Changing a nanobody against a LysR-type protein

The target is a protein from Pseudomonadota with a LysR-type helix-turn-helix domain. The binding site lies on its helices and mixes hydrophobic, polar and charged side chains. All structures and binding effects here are computed, not measured.

Target: MDTKWLEDFVSLAETRSFSRSAQLRHITQSAFSRRIQSLEAWAGTDLINRSSYPTTLTPAGEVLHAKALELLQSLQSIKSEMKDEHDPKSDNHPA

Starting nanobody: QVQLQESGGGLVQPGGSLRLSCAASGTNSLIGKVGWYRQAPGKERELVASIGFLGETEYAESVEGRFTISRDNVKNTLYLQMNSLKPEDTAMYYCRDNYRESWGQGTQVTVSS

This is the structural model for those sequences.
């Protein structure tokens, strides 16, 4: 499982369009679709209702969407914390 | 459940600038695609700008080049930098979580000579 697959999935949930998300992610639609299928293979279930237009999420897809936002935010927070440790005088003030 | 709090509105002269903020809080409050909307008296609420979780932006034509939307996913906060303000930008500005279809309370922006 690759974090790029989670990013692709979050984009698809937002655009509800394979072609639009592929464009935004700067890859071909076929590559985008394969990454979504890889994520579904990893999950062991369908995440996308392909019979619907615009594209919708399955119940499992809804769960993954909420968790994907949490995981991606946590990675961004960890990255921010590592920069603060290397630059102790930067933005380390309480809000 | 997400709760949205806008701030940064006020009275400003034409050509001035304001920066709006929208803080999201609550249980499971991480925001995906979010946006700023505005409603002038007697008009329908309209999209001003939106931004996806990964940073992709869209702008209304009337504000493109003058307004900049941004977000901080670590702080779960959305911003709108408004430059070169015009009287027609006068409106109540609302933050919206597009996925949950949740709205903030709004912040008033008034541009008057």
């Amino acid at each position: 499982m690759d974090t790029k697959w989670l990013e692709d999935f979050v984009s698809l949930a937002e655009t509800r369009s394979f072609s639009r998300s592929a464009q935004l992610r700067h890859i071909t639609q076929s590559a985008f679709s394969r990454r979504i299928q890889s994520l579904e293979a990893w999950a062991g279930t369908d995440l996308i209702n392909r019979s619907s237009y615009p594209t919708t999420l399955t119940p499992a897809g809804e769960v993954l969407h909420a968790k994907a936002l949490e995981l991606l935010q946590s990675l961004q927070s960890i990255k921010s914390e590592m920069k603060d440790e290397h630059d102790p005088k930067s933005d380390n003030h309480p809000a | 459940q997400v709760q949205l709090q806008e701030s940064g509105g006020g009275l400003v002269q034409p050509g001035g600038s304001l920066r709006l903020s929208c803080a999201a809080s609550g249980t499971n409050s991480l925001i995906g695609k979010v946006g700023w909307y505005r409603q002038a008296p007697g008009k329908e609420r309209e999209l001003v700008a939106s931004i996806g979780f990964l940073g992709e932006t869209e702008y209304a034509e009337s504000v493109e080049g003058r307004f900049t939307i941004s977000r901080d996913n670590v702080k779960n906060t959305l911003y709108l930098q408004m430059n070169s303000l015009k009287p027609e930008d006068t409106a109540m500005y609302y933050c919206r979580d597009n996925y949950r279809e949740s709205w903030g309370q709004g912040t008033q922006v008034t541009v008057s000579s």

Numbering runs sequentially along each chain, without an antibody scheme. Every change is in the nanobody. Each mutant is built on and compared with the template, the best design so far.

Mutant 1 is L30N+I31P+F53E. In CDR1, Leu30 packs against target Leu69, Glu70 and Gln73, and Ile31 grazes Leu69. In CDR2, Phe53 rests on target Val10, Leu69, Leu72 and Gln73, and makes a backbone hydrogen bond to Glu14. What happens to predicted binding?

Result: It falls sharply, and the mutant cannot be placed reliably on the target. Polar and charged groups probably suit this hydrophobic patch poorly, and proline may distort CDR1.

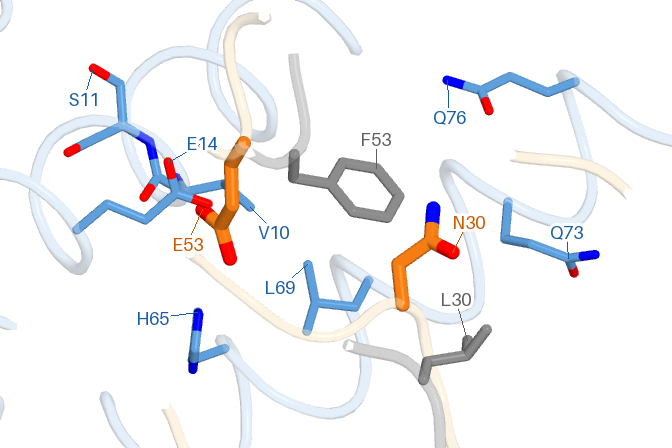
F53E and L30N, overlaid on the template's pose near target Val10, Leu69 and Gln73, with old side chains gray, new ones orange and target residues blue. Only one of the repeated predictions is pictured each time, with dashes for its possible hydrogen bonds; a bond that most other predictions lack is treated as absent in the text.

Mutant 2 is L54I+Y99W. Leu54 in CDR2 lies against target Glu7 and Arg25, while Tyr99 in CDR3 hydrogen-bonds to target Glu62 and packs against His65. Is the mutant expected to bind more or less avidly?

Result: Less avidly. No dependable pose emerges. Both changes stay hydrophobic, so altered shape may be the problem.

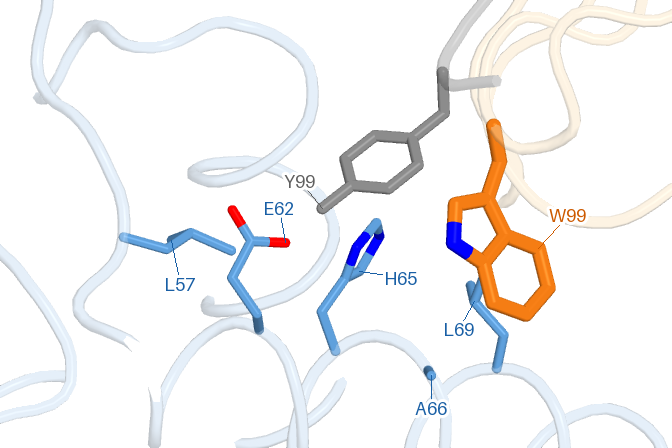
Y99W near target Glu62, His65 and Leu69.

Mutant 3 is L30D+L54Y. It replaces the leucine on target Leu69, Glu70 and Gln73 and the leucine on target Glu7 and Arg25. Is it a poorer binder in the model?

Result: Yes, far poorer, and its placement is uncertain. Aspartate would bring negative charge near target Glu70, and tyrosine may be too bulky.

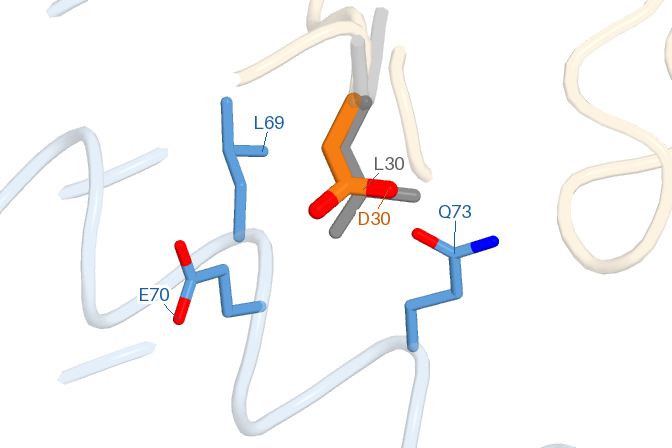
L30D beside target Leu69, Glu70 and Gln73.

Mutant 4 is L30F+Y99I. Leu30 sits on target Leu69, Glu70 and Gln73, and Tyr99 reaches target Glu62 and His65. Does predicted binding drop?

Result: Yes, it drops. With no trustworthy pose, we can only suggest that phenylalanine crowds its spot or that isoleucine reaches too little of the helix.

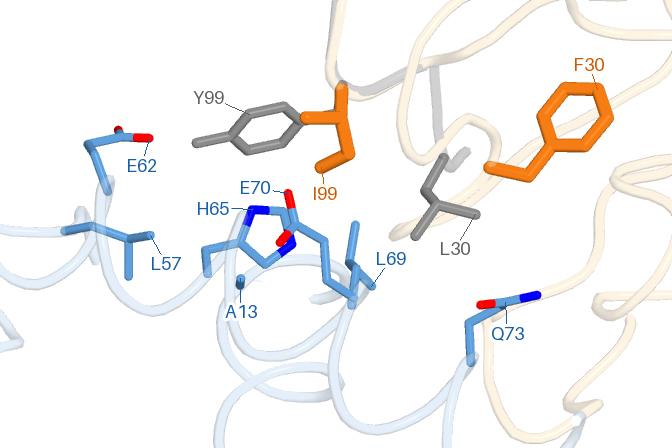
Y99I and L30F, overlaid on the template's pose near target Glu62, His65, Leu69 and Gln73.

Mutant 5 is I31L+E56D. Ile31 only brushes target Leu69, and Glu56 in CDR2 leans on target Leu24. Is this pair predicted to favour binding?

Result: Yes, it is favourable, and the mutant becomes the template. Leu31 makes no lasting contact. Asp56 keeps target Leu24 but sits near the like charge of Glu14, so the contacts do not explain the gain.

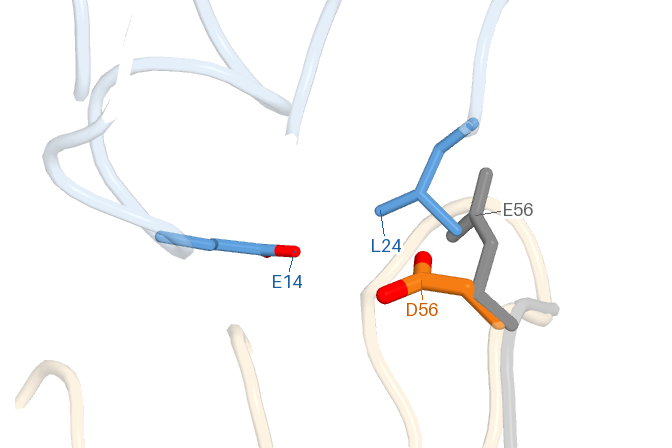
E56D beside target Glu14 and Leu24.

Mutant 6 is E58D+Y99F. In the new template, Glu58 in CDR2 hardly reaches target Arg20, and Tyr99 lies on target His65, Ala66 and Leu69. True or false: mutant and template are predicted to bind about equally?

Result: False; the mutant binds worse in the model. Asp58 forms a salt bridge with target Arg20, and Phe99 keeps the tyrosine's packing. Nanobody Leu31 and Phe53 pick up target Gln73 and Gln76 respectively, but Leu30 loses target Glu70 and Gln73. That loss may outweigh the gains.

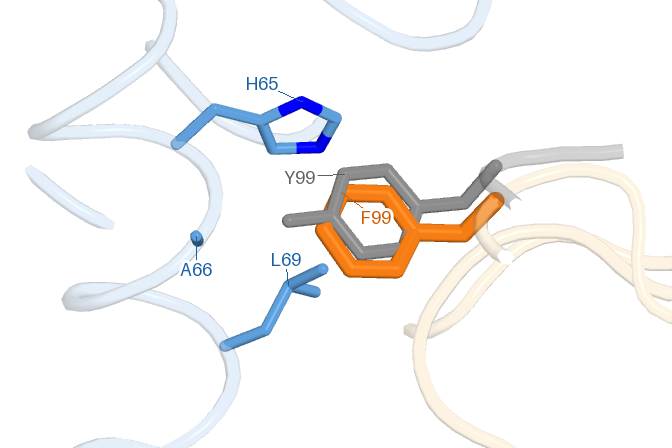
Y99F against target His65, Ala66 and Leu69.

Mutant 7 is G32T+D56L+Y99K. Gly32 in CDR1 skims target Glu14 and Leu69, Asp56 touches target Leu24 near Glu14, and Tyr99 covers target His65, Ala66 and Leu69. Which way does predicted binding move?

Result: Steeply down. Thr32 makes only glancing contacts, and Leu56 keeps target Leu24. Lys99 trades its packing for a salt bridge to target Glu62 and a hydrogen bond to His65, while Leu54 loses target Arg25. Exposed polar bonds may be a poor exchange for packing, or threonine may strain CDR1.

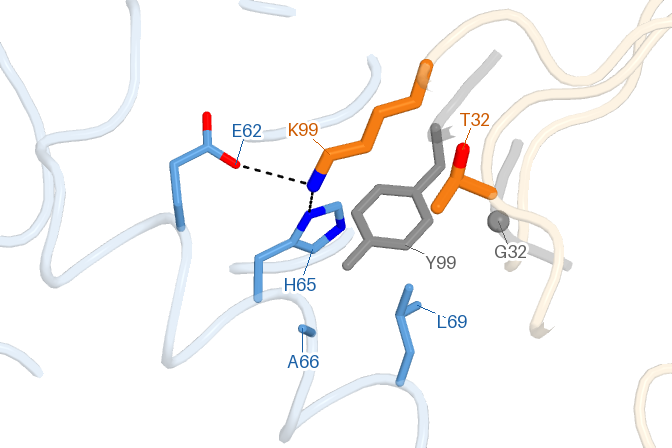
Y99K and G32T near target Glu62, His65, Ala66 and Leu69.

Mutant 8 is F53W+L54F+E58L. Phe53 occupies the target patch around Val10, Leu69 and Leu72, Leu54 meets target Glu7 and Arg25, and Glu58 grazes target Arg20. Should we expect more or less avid binding?

Result: Much less avid, with no convincing pose. Enlarging two neighbouring side chains may overfill the space available to CDR2.

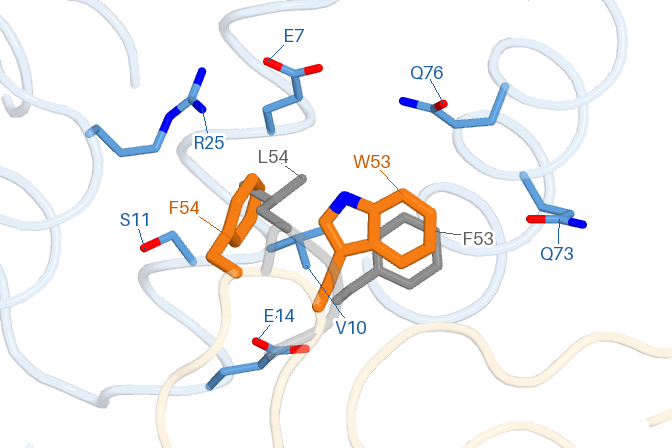
F53W and L54F near target Glu7, Val10, Glu14 and Arg25.

Mutant 9 is L30V+E101G. Leu30 contacts target Leu69, Glu70 and Gln73, while Glu101 in CDR3 has no regular partner on the target. Is the mutant predicted to be a poorer binder?

Result: No, a better one, and it becomes the template. Val30 keeps the same partners, and Gly101 stays out of contact. The smaller valine may fit more easily, or removing an acid may help near the target's glutamates; this pair cannot separate the two.

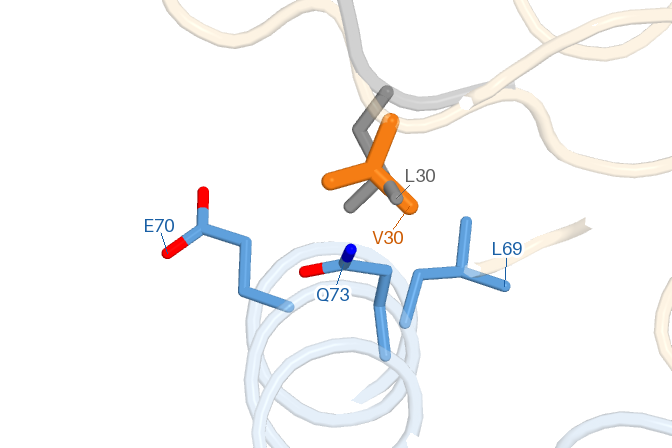
L30V against target Leu69, Glu70 and Gln73.

Mutant 10 is F53M+D56Q. Phe53 packs against target Val10, Leu69, Leu72 and Gln73, and Asp56 touches target Leu24 close to Glu14. Does computed binding drop?

Result: Yes, it drops. Met53 keeps the ring's partners, and Gln56 holds target Leu24 without the charge conflict. However, Lys33 in CDR1 loses its backbone hydrogen bond to target Glu14. That bond may matter, and flexible methionine may pack less firmly than a ring.

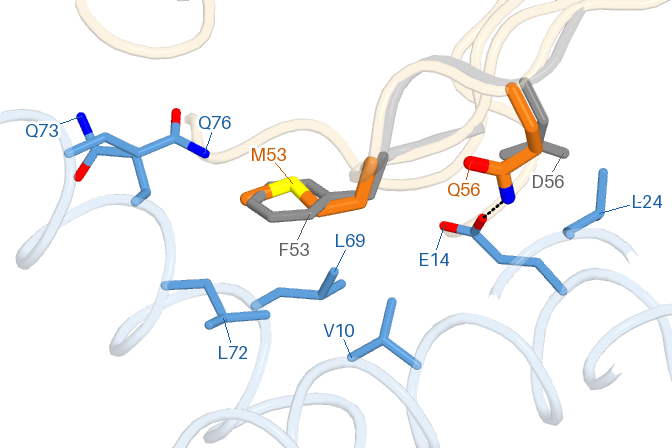
F53M and D56Q among target Val10, Glu14, Leu24, Leu69 and Leu72.

Mutant 11 is G32W+G52P+Y99P. Gly32 and, in CDR2, Gly52 both skim target Glu14, with Gly32 also near Leu69. Tyr99 now packs against target His65 and Leu69. Does the model favour these changes?

Result: No, they are highly unfavourable, and no reliable pose is found. Tryptophan needs far more room than glycine, and the prolines may bend their loops out of shape.

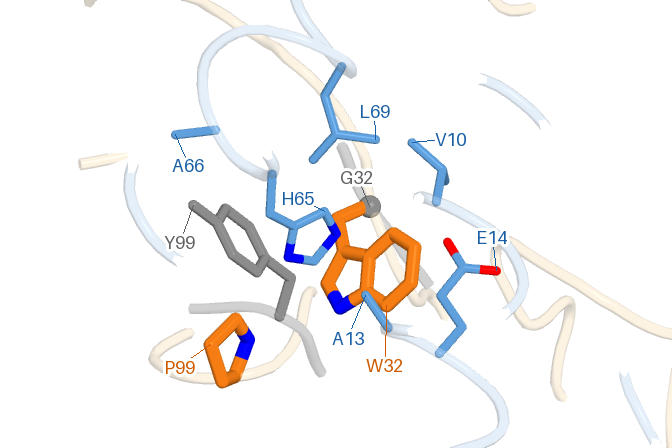
G32W and Y99P, overlaid on the template's pose near target Glu14, His65 and Leu69.

Mutant 12 is L54I+Y99A. Leu54 rests on target Glu7 and Arg25, and Tyr99 on target His65 and Leu69. True or false: predicted binding stays about the same?

Result: False; it is worse. Ile54 only brushes target Ser11 and Arg25, Ala99 scarcely reaches target His65, and Phe53 loses target Gln73. Thinner packing at both ends of the interface is the likely cost.

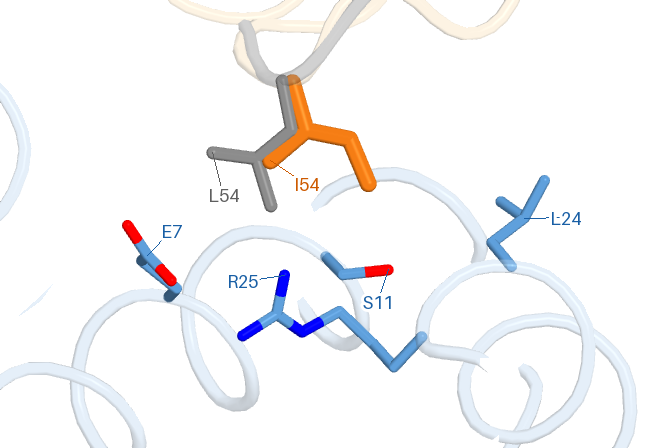
L54I near target Glu7, Ser11 and Arg25.

Mutant 13 is G52P+L54F. Gly52 lies at the edge of target Glu14, and Leu54 contacts target Glu7 and Arg25. What becomes of predicted binding?

Result: It falls a long way. Pro52 still just grazes target Glu14, and Phe54 packs against target Glu7, Val10 and Leu72. Tyr99 gains target Glu62, but Phe53 loses target Gln73 and Asp56 leaves target Leu24 and Glu14. CDR2 seems to shift into a poorer position.

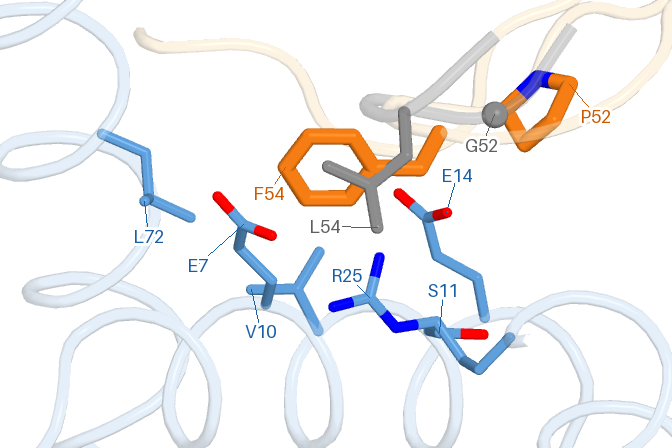
L54F and G52P near target Glu7, Val10, Glu14 and Leu72.

Mutant 14 is L31W+G52Y. Leu31 makes slight contact with target Leu69, as Gly52 does with target Glu14. Is modelled binding more or less avid?

Result: Less avid. Trp31 adds little, but Tyr52 packs against target Glu14, Thr15 and Leu24. Glu58 gains a salt bridge to target Arg20, and Asp56 escapes its charge conflict. These contacts do not explain the decline; the loop may need glycine's flexibility.

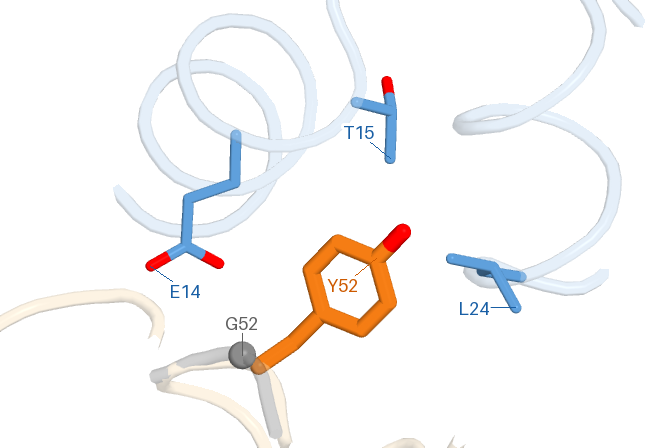
G52Y against target Glu14, Thr15 and Leu24.

Mutant 15 is G32Y+L54D. Gly32 lightly touches target Glu14 and Leu69, and Leu54 lies on target Glu7 and Arg25. Should we expect a poorer binder?

Result: Yes, a much poorer one, whose pose is unresolved. Tyrosine may not fit in glycine's place, and aspartate would put a like charge beside target Glu7.

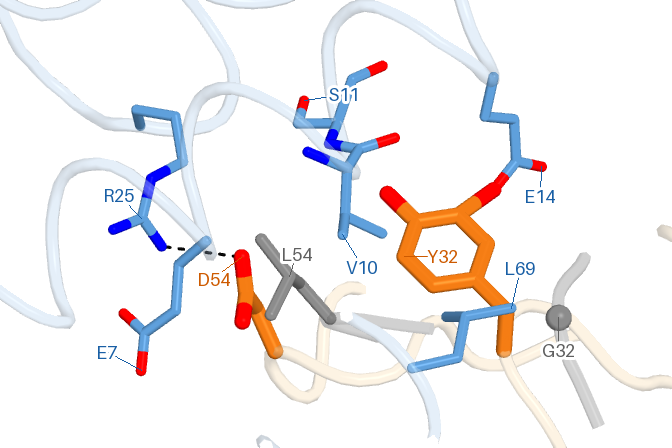
G32Y and L54D near target Glu7, Glu14, Arg25 and Leu69.

Mutant 16 is K33Y+G52K. Lys33 packs against target Glu14 and makes a backbone hydrogen bond to it, while Gly52 grazes the same residue. Does predicted binding drop?

Result: Yes, heavily, and the model cannot settle on a pose. Although a lysine remains nearby, the added bulk may block the approach to target Glu14.

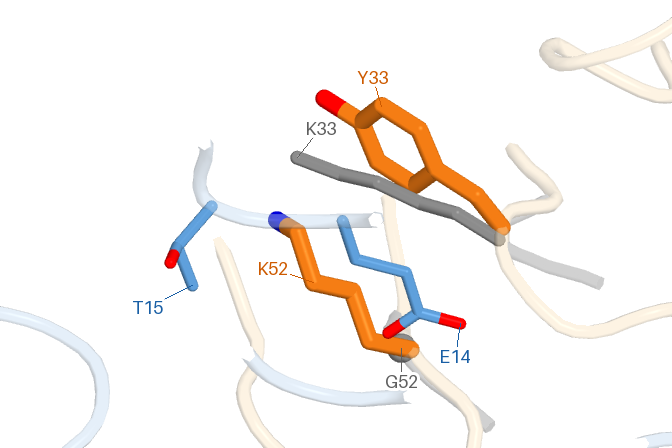
K33Y and G52K, overlaid on the template's pose beside target Glu14 and Thr15.

Mutant 17 is D56V+N98Y+Y99R. Asp56 touches target Leu24 near Glu14, Asn98 in CDR3 has no stable target contact, and Tyr99 lies on target His65 and Leu69. Is this set predicted to favour binding?

Result: Yes, it is favourable, and the mutant becomes the template. Val56 keeps target Leu24 without the like charge, and Tyr98 makes no steady contact. Arg99 packs along target His65, Ala66 and Leu69, though Phe53 loses target Val10. Arginine's packing may help, as may charge relief, but the latter did not rescue mutants 7, 10 or 14. No single change can take the credit.

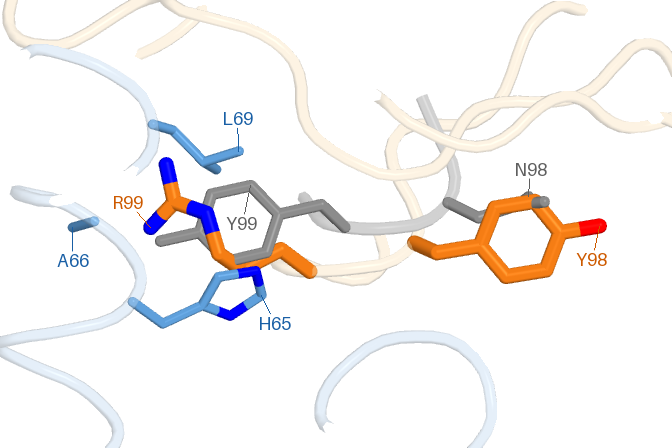
Y99R and N98Y near target His65, Ala66 and Leu69.

Mutant 17 is the best design overall. Relative to the start it carries L30V+I31L+E56V+N98Y+Y99R+E101G, and it is predicted to bind far better, with a confidently modelled interface.

Final nanobody: QVQLQESGGGLVQPGGSLRLSCAASGTNSVLGKVGWYRQAPGKERELVASIGFLGVTEYAESVEGRFTISRDNVKNTLYLQMNSLKPEDTAMYYCRDYRRGSWGQGTQVTVSS

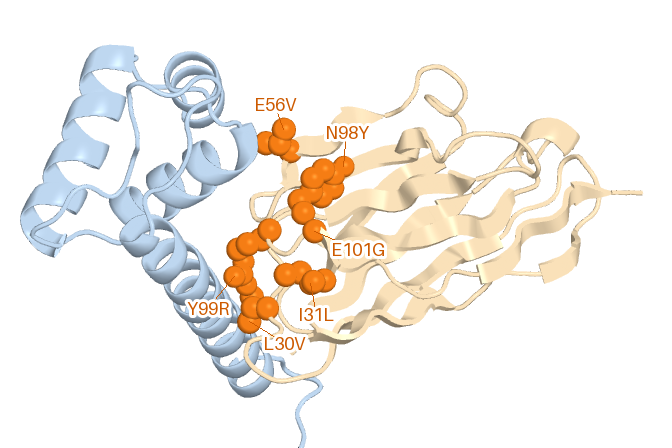
The final complex, with the target pale blue, the nanobody pale orange and side chains that differ from the start as orange spheres.

What does this target want? The predictions favour modest hydrophobic side chains along its helices: Phe53 on target Leu69, Leu72 and Gln73, Val30 on Leu69, Glu70 and Gln73, Leu54 on Glu7, and Val56 on Leu24. At nanobody position 99 they favour arginine or tyrosine lying along target His65 and Leu69. Backbone hydrogen bonds from nanobody Lys33 and Phe53 hold target Glu14, while framework Asn73 and Val74, never varied, engage target Gln73, Gln76 and Ser77.

The predictions argue against replacing nanobody Gly32 or Gly52, putting acids at 30, 53 or 54, enlarging those three side chains, and adding prolines to the loops. New salt bridges are no guarantee of a predicted gain. Because every mutant combines changes, the preference at any one position remains an inference.